Side-chain replacements in a nanobody against a bacterial universal stress protein

Target, a bacterial universal stress protein: MKIIVPSAGPVPDQRTAGYVINIAKRLNAQLVVLRVLMEKETEAVGEQSLSLFIEKGKKEKVPVIGILRRGDIASVIIEVAEEKSVDLIILGVSRGEIVAEWLNAEAMEKTDIPVLIIPKWVPPADRS

Starting nanobody binder, numbered sequentially along the chain: QVQLVESGGGLVQAGDSLRLACAASGITSSINYMGWFRQAPGKEREYIARINVASGRTYYADSVKGRYTISRDNAKNTAYLQMNSLKPEDTANYYCAAIVLRPLPGYEAEYRYWGQGTQVTVSS

Predicted complex (target, then binder):
């Protein structure tokens, strides 16, 4: 079983990487981590994003493969998911524009691959 | 080690059609995708379309929805962009790209080879 997750960058990834690795571990899955770079971003920026998932995967004995691409984020997710024959797409809500595009159906209509959305964490405390 | 030559640009009127061609030469067996991008004056380069060389599957940006068609002649290593119902907003330099995917330790990276571009100008 293969799972693809788009990386959002170091700060958002710290919140999602643990959940995604744990899901992949419980499903006995390989994880494909996709970083879609803006045209001005260097590959070094992408490698930093991927290294978080690779290190967590190594600790938890989850196979992780990183992928760097450029282009339209929604299109690239679908292209790579098909290229790698993935079974599941995981999207975090920190990728708000991508999640909105998927929920507005154009991306969902282009693929039959299931999508799991990890919701935004709201602190339960005083609800200020 | 991949060279790309675009052709077919020019001046046309709104509503016209135009067909761009991109001939690839050099080490073409390593090409995974061929694609088209455009850059209007004062704007960033914009993705338009790409075709998977092996499968023939095509992908399009929403900005050209239903008006543009990418195709490929494998024997000639040539990709085509058919542009219909052209608008003044389609005025841009159109760039062909050859996309090579290379496995590296721990990840896979995308390399892009670019043509020099062909100008498309749409007058109203």

All structures and binding outcomes below are computed predictions, not measurements.

1. Tyr107Leu, in the binder's CDR3, ranks worse than the starting design, which serves as the incumbent. An aromatic ring and its hydroxyl give way to a smaller aliphatic side chain. Neither version is placed reliably on the target, so no contact explains the difference.

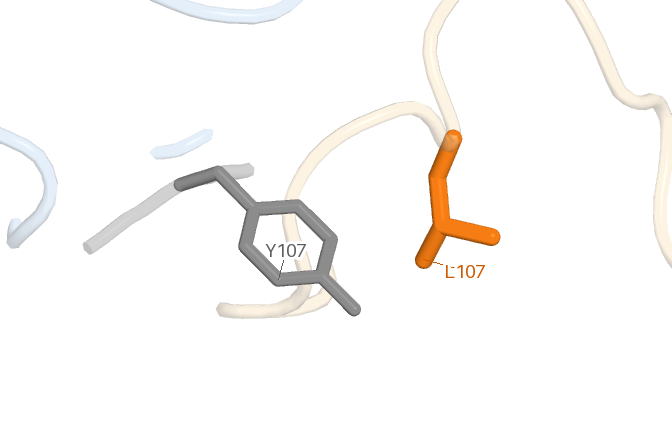
Tyr107Leu, with the old binder laid onto the new pose, the old side chain gray and the new one orange; target residues, blue in the close-ups, are too distant to appear here. Here and below, any dashes link polar atoms that lie close in one sampled model; the text follows the consensus of the predictions, so the two can differ.

2. Arg50His+Tyr59Trp comes out behind in the prediction. The pair removes a dependable positive charge from CDR2 and enlarges one of its rings. The binding mode stays uncertain, and the two effects cannot be separated.

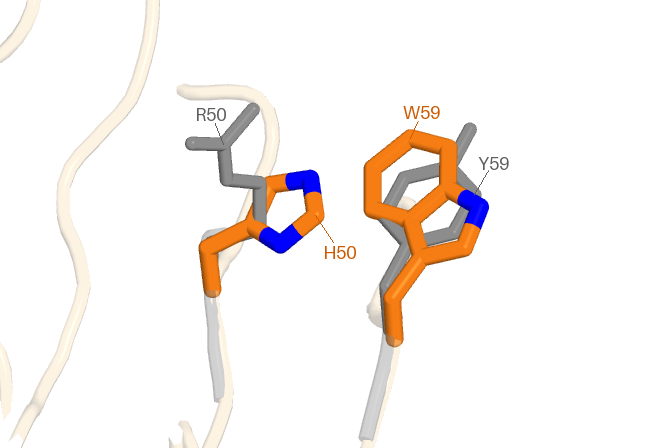
Arg50His+Tyr59Trp, with the old binder laid onto the new pose and no target residue within drawing range.

3. Leu101Ala is predicted to be harmful. Trimming this CDR3 side chain to a methyl group removes hydrophobic surface, but without a settled pose the loss cannot be tied to any target residue.

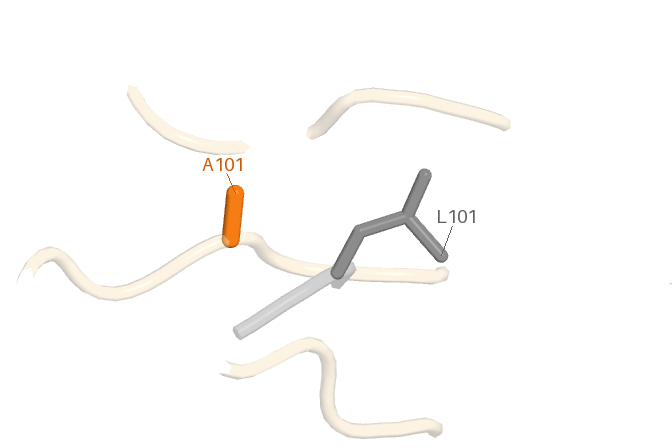
Leu101Ala, with the old binder laid onto the new pose and no target residue nearby.

4. With Arg50Tyr, predicted affinity decreases. The CDR2 charge is now removed alone, in exchange for a neutral ring. This hints that arginine is useful here, although neither model has a trustworthy interface.

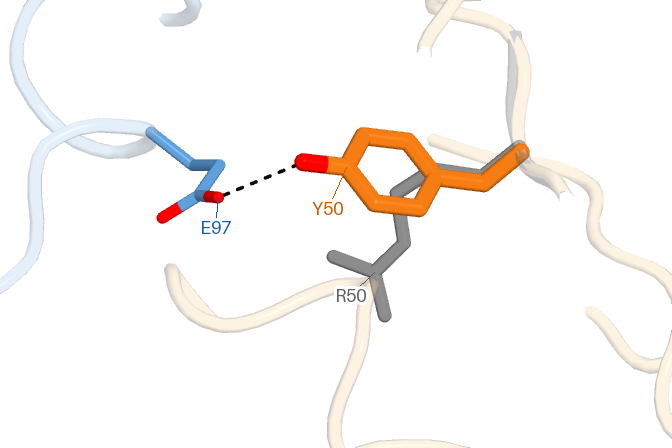
Arg50Tyr near target Glu97, with the old binder laid onto the new pose.

5. Glu108Gly ranks worse, and the starting design remains the incumbent. CDR3 loses a carboxylate and gains backbone freedom; with the pose still unresolved, either could be responsible.

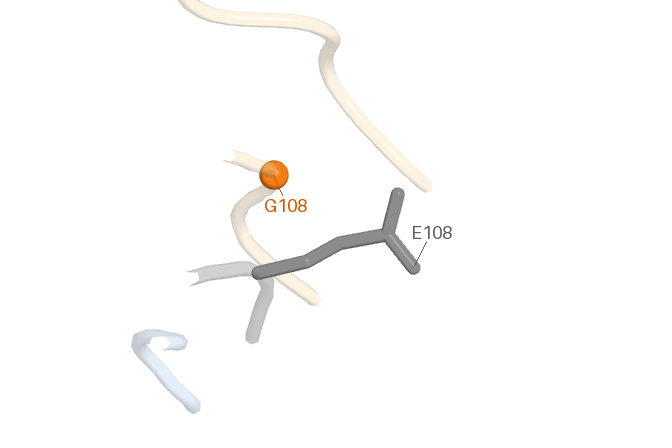
Glu108Gly, with the old binder laid onto the new pose and no target residue close enough to draw.

6. Asn32His+Pro103Glu comes out ahead in the prediction and becomes the incumbent. The binder now adopts a defined pose, in which His32 of CDR1 forms a hydrogen bond with Glu83 on a target helix. Histidine can donate to a carboxylate and reaches slightly farther than asparagine. Glu103, in CDR3, has no persistent partner on the target, though removing proline may let the loop change shape. Neither replacement can be credited alone.

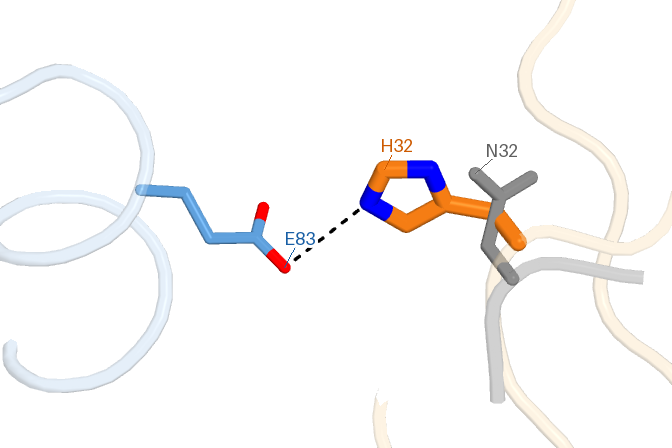
Asn32His shown with target Glu83.

7. His32Asn+Ala109Gly ranks far worse. In the incumbent, His32 bonds to target Glu83, and Ala109 of CDR3 rests against Leu68 on a target strand. Restoring asparagine and removing the alanine methyl group leaves no reliable pose. Glu103 is thus insufficient to hold this design in place, but the paired change does not isolate the role of His32.

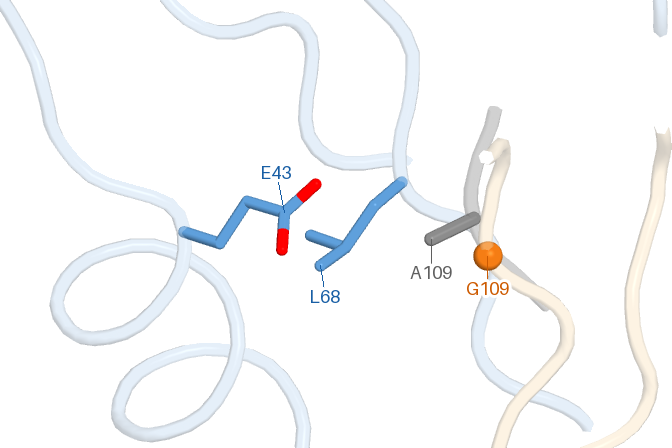
Ala109Gly shown with target Glu43 and Leu68.

8. Glu110Phe makes the modelled interaction much weaker. Glu110 of CDR3 lies along target Arg69 and forms a salt bridge with it. Phenylalanine offers packing surface but no complementary charge, and the pose becomes uncertain, which suggests that this site needs the acid more than added bulk.

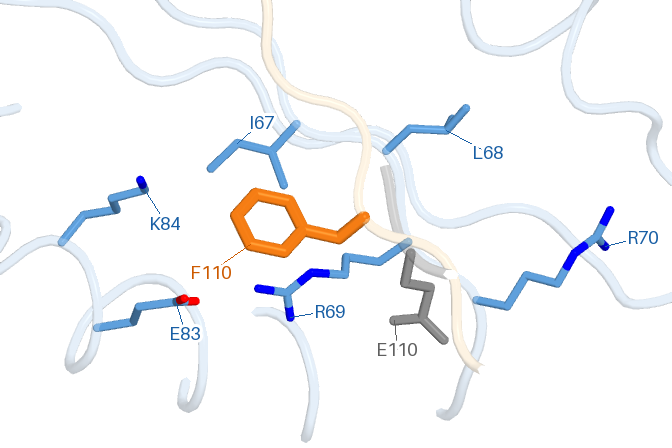
Glu110Phe beside target Ile67, Leu68, Arg69, Arg70, Glu83 and Lys84.

9. Predicted affinity decreases sharply with Gly106Arg. Gly106 of CDR3 makes a backbone-to-backbone hydrogen bond with Gly66 on the target strand, and the arginine design has no dependable placement. Glycine permits close approach and unusual backbone angles, either of which a side chain could obstruct.

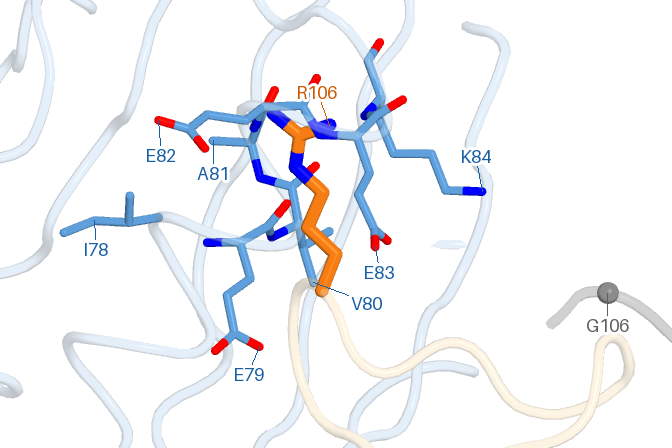
Gly106Arg, with the variant laid onto the earlier design's pose and target residues Ile78 through Lys84 drawn.

10. Tyr59Arg+Gly106Ile falls far behind in the prediction. Tyr59 of CDR2 had packed against target Glu79 and hydrogen-bonded to Glu82, while Gly106 paired with the target backbone at Gly66. Arginine might seem suited to those acids, yet no clear pose survives. The branched side chain at binder position 106 could explain this by itself, so Arg59 cannot be judged separately.

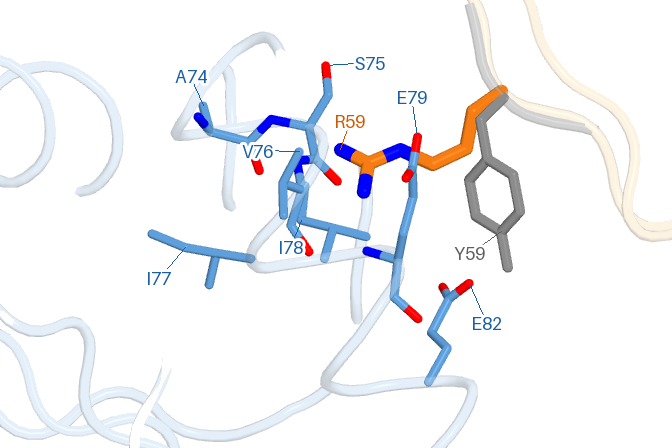
Tyr59Arg, with the variant laid onto the earlier design's pose near target Ser75, Ile78, Glu79 and Glu82.

11. His32Arg+Gly106Phe is predicted to be very harmful. The replacements alter the residues that bond to target Glu83 and Gly66, respectively, and the binding mode is no longer defined. Arginine could in principle pair with Glu83, but any benefit may be masked by the ring that displaces the CDR3 glycine.

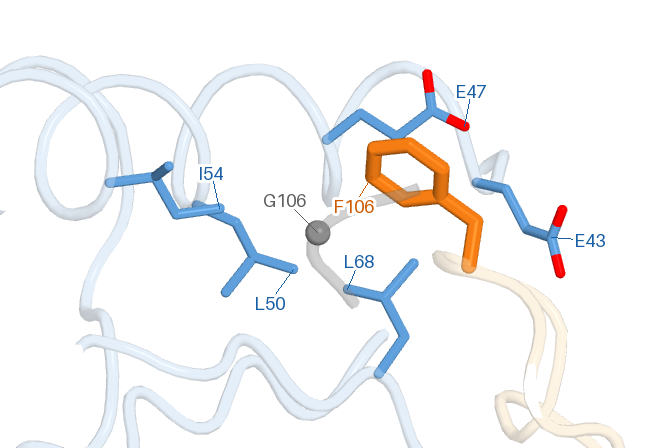
Gly106Phe, with the variant laid onto the earlier design's pose near target Glu43, Glu47, Leu50, Ile54 and Leu68.

12. Arg57Glu ranks far below the incumbent. Arg57 of CDR2 forms a salt bridge with target Glu82, on a helix that also presents Glu79 and Glu83. Reversing the charge probably turns attraction into repulsion, consistent with the loss of a reliable pose.

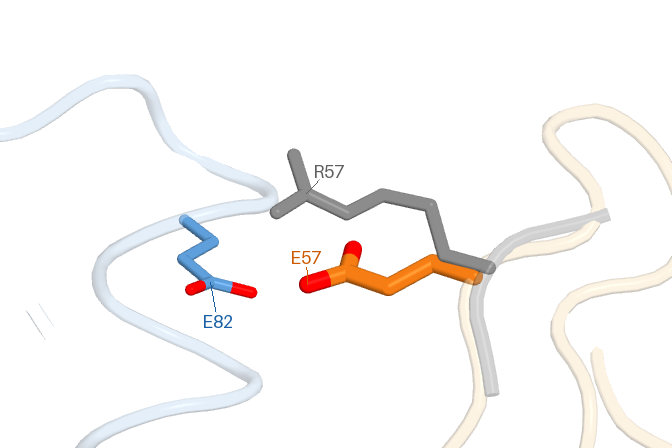
Arg57Glu, with the variant laid onto the earlier design's pose beside target Glu82.

13. With Gly106Trp, the modelled interaction gets much weaker. The largest side chain takes the place of the glycine that bonds to target Gly66, and the pose is again unresolved. Arginine and tryptophan are each harmful alone in the prediction despite their different chemistry, pointing to a constraint of space or backbone shape.

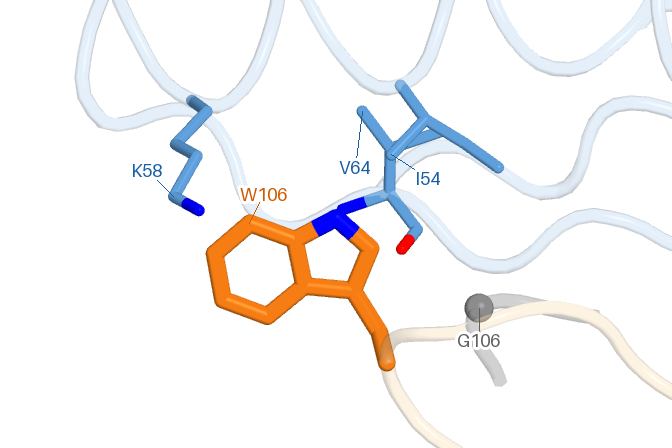
Gly106Trp shown with target Ile54, Lys58 and Val64.

14. Arg50Leu brings a large decrease in predicted affinity. In the incumbent, Arg50 both packs against target Glu79 and forms a salt bridge with it. Leucine keeps hydrocarbon surface but lacks the reach and charge, and the binder is no longer placed with confidence. A need for positive charge here would also fit designs 2 and 4.

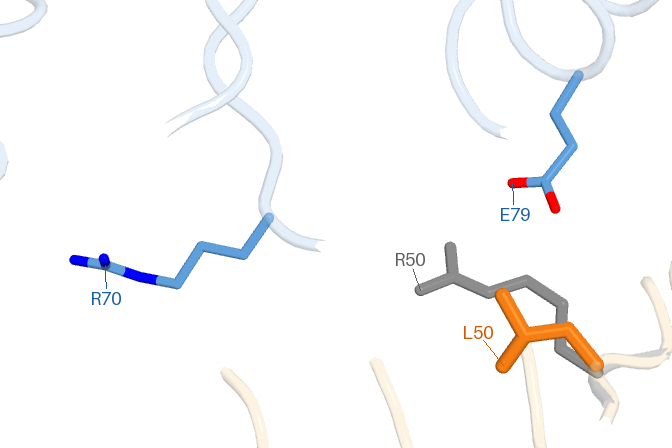
Arg50Leu, with the variant laid onto the earlier design's pose near target Arg70 and Glu79.

15. Arg112Trp ranks worse, leaving design 6 as the incumbent. Arg112 of CDR3 forms a salt bridge with target Glu39 and lies against the like-charged Arg70, both in loops. Tryptophan only grazes Arg70 and gives up the bridge. Elsewhere, binder Tyr59 loses its hydrogen bond to target Glu82, and binder Asp62 no longer sits near the like-charged target Glu101. The bridge appears to be worth more than relief from these repulsions.

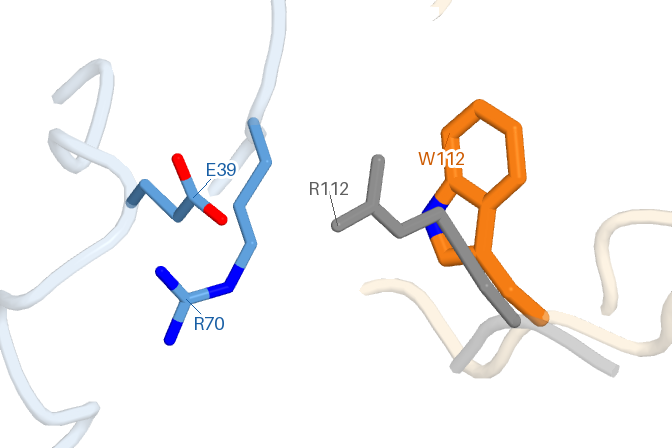
Arg112Trp shown with target Glu39 and Arg70.

16. Ala54Arg is predicted to be helpful and is carried into the new incumbent. Neither side chain at this CDR2 position touches the target consistently, and the hydrogen bond from binder Tyr59 to target Glu82 disappears. The contacts therefore do not explain the gain. Longer-range attraction to the acidic target helix is one possibility.

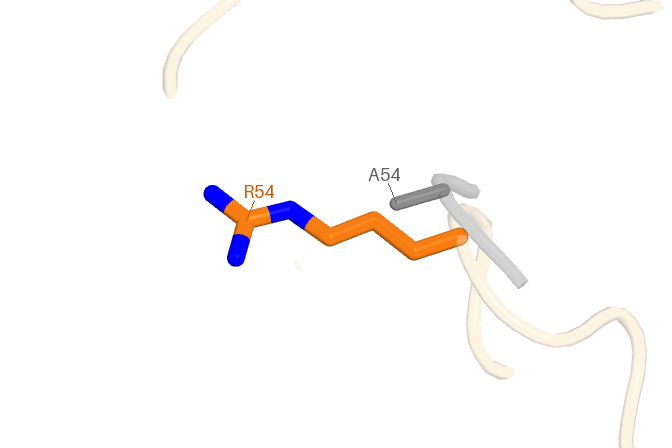
Ala54Arg, with no target residue close enough to draw.

17. Predicted affinity increases with Tyr59Phe, and this design becomes the incumbent. The CDR2 ring shifts its packing from target Glu79 to Ser75 on the same helix. The tyrosine hydroxyl had already lost its bond to Glu82, so removing it may spare the cost of partly burying an unpaired polar group while preserving the aromatic surface.

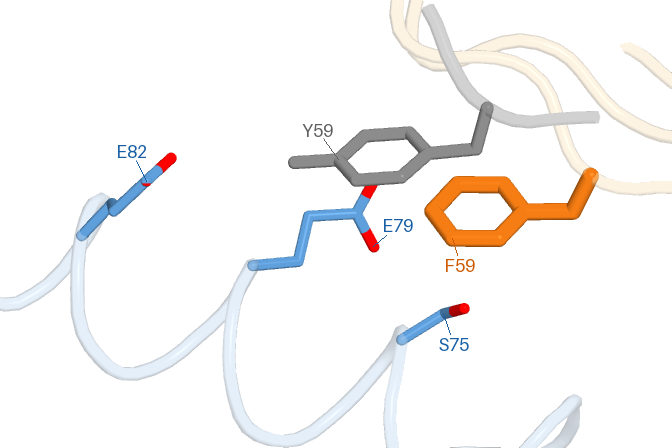
Tyr59Phe shown with target Ser75, Glu79 and Glu82.

18. Tyr107Met comes out behind in the prediction and is not retained. Tyr107 hydrogen-bonds to target Glu43 and packs against Glu47, Leu50, Gly66 and Leu68, spanning a helix and the strand. Methionine keeps Glu47, Leu50 and Gly66 and reaches Ile54, but loses Glu43 and Leu68. Other contacts rearrange: binder Leu104 meets target Glu47, while binder Glu108 and Glu110 gain backbone hydrogen bonds to target Arg69 and Leu68, respectively. However, binder Tyr33 stops packing on target Glu79, and the salt bridges from binder Glu44 to target Lys40 and binder Arg102 to target Glu43 are lost. Together with design 1, this suggests that an aliphatic chain cannot match a ring tipped with a hydroxyl here.

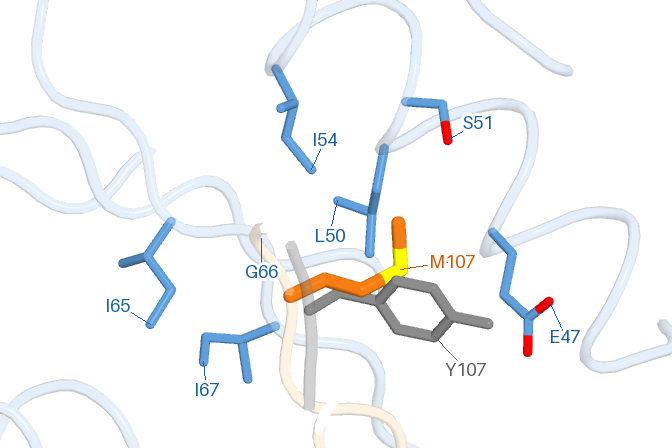
Tyr107Met beside target Glu47, Leu50, Ser51, Ile54, Ile65, Gly66 and Ile67.

The best design overall is design 17, which carries Asn32His+Ala54Arg+Tyr59Phe+Pro103Glu. It ranks far better than the start, and its predicted interface is of moderate confidence.

Final nanobody: QVQLVESGGGLVQAGDSLRLACAASGITSSIHYMGWFRQAPGKEREYIARINVRSGRTFYADSVKGRYTISRDNAKNTAYLQMNSLKPEDTANYYCAAIVLRELPGYEAEYRYWGQGTQVTVSS

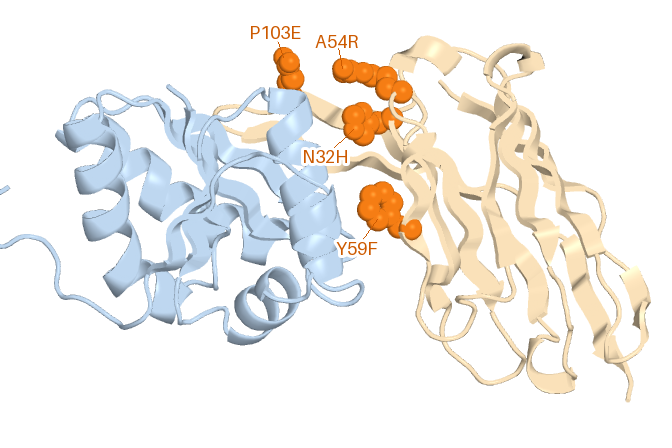
The whole final complex, with the target pale blue, the binder pale orange and side chains that differ from the start as orange spheres.

The predictions favor a binder that pairs its CDR3 backbone with the target strand at Gly66 and Leu68, through binder Gly106 and Glu108. Position 106 is best left as glycine and 107 as tyrosine, with Ala109 and Leu101 packing on target Leu68 and Arg69, respectively. Acidic side chains at binder positions 108 and 110 suit target Arg69, and Glu108 also reaches Lys84. Around this core, binder Arg102, Arg112 and framework Glu44 complement target Glu43, Glu39 and Lys40, respectively.

Along the target's acidic helix, the models favor positive charges and hydrogen-bond donors: binder Arg50 and Tyr33 for Glu79, Arg57 for Glu82, and His32 and Asn52 for Glu83. Phenylalanine is preferred to tyrosine at binder position 59, beside target Ser75. Binder Arg54 and Glu103 accompany predicted gains without steady contacts of their own. The predictions argue against a bulky side chain at binder position 106, an acid at 57, an aliphatic residue at 107, and trading the salt bridges at 50, 110 or 112 for hydrophobic surface.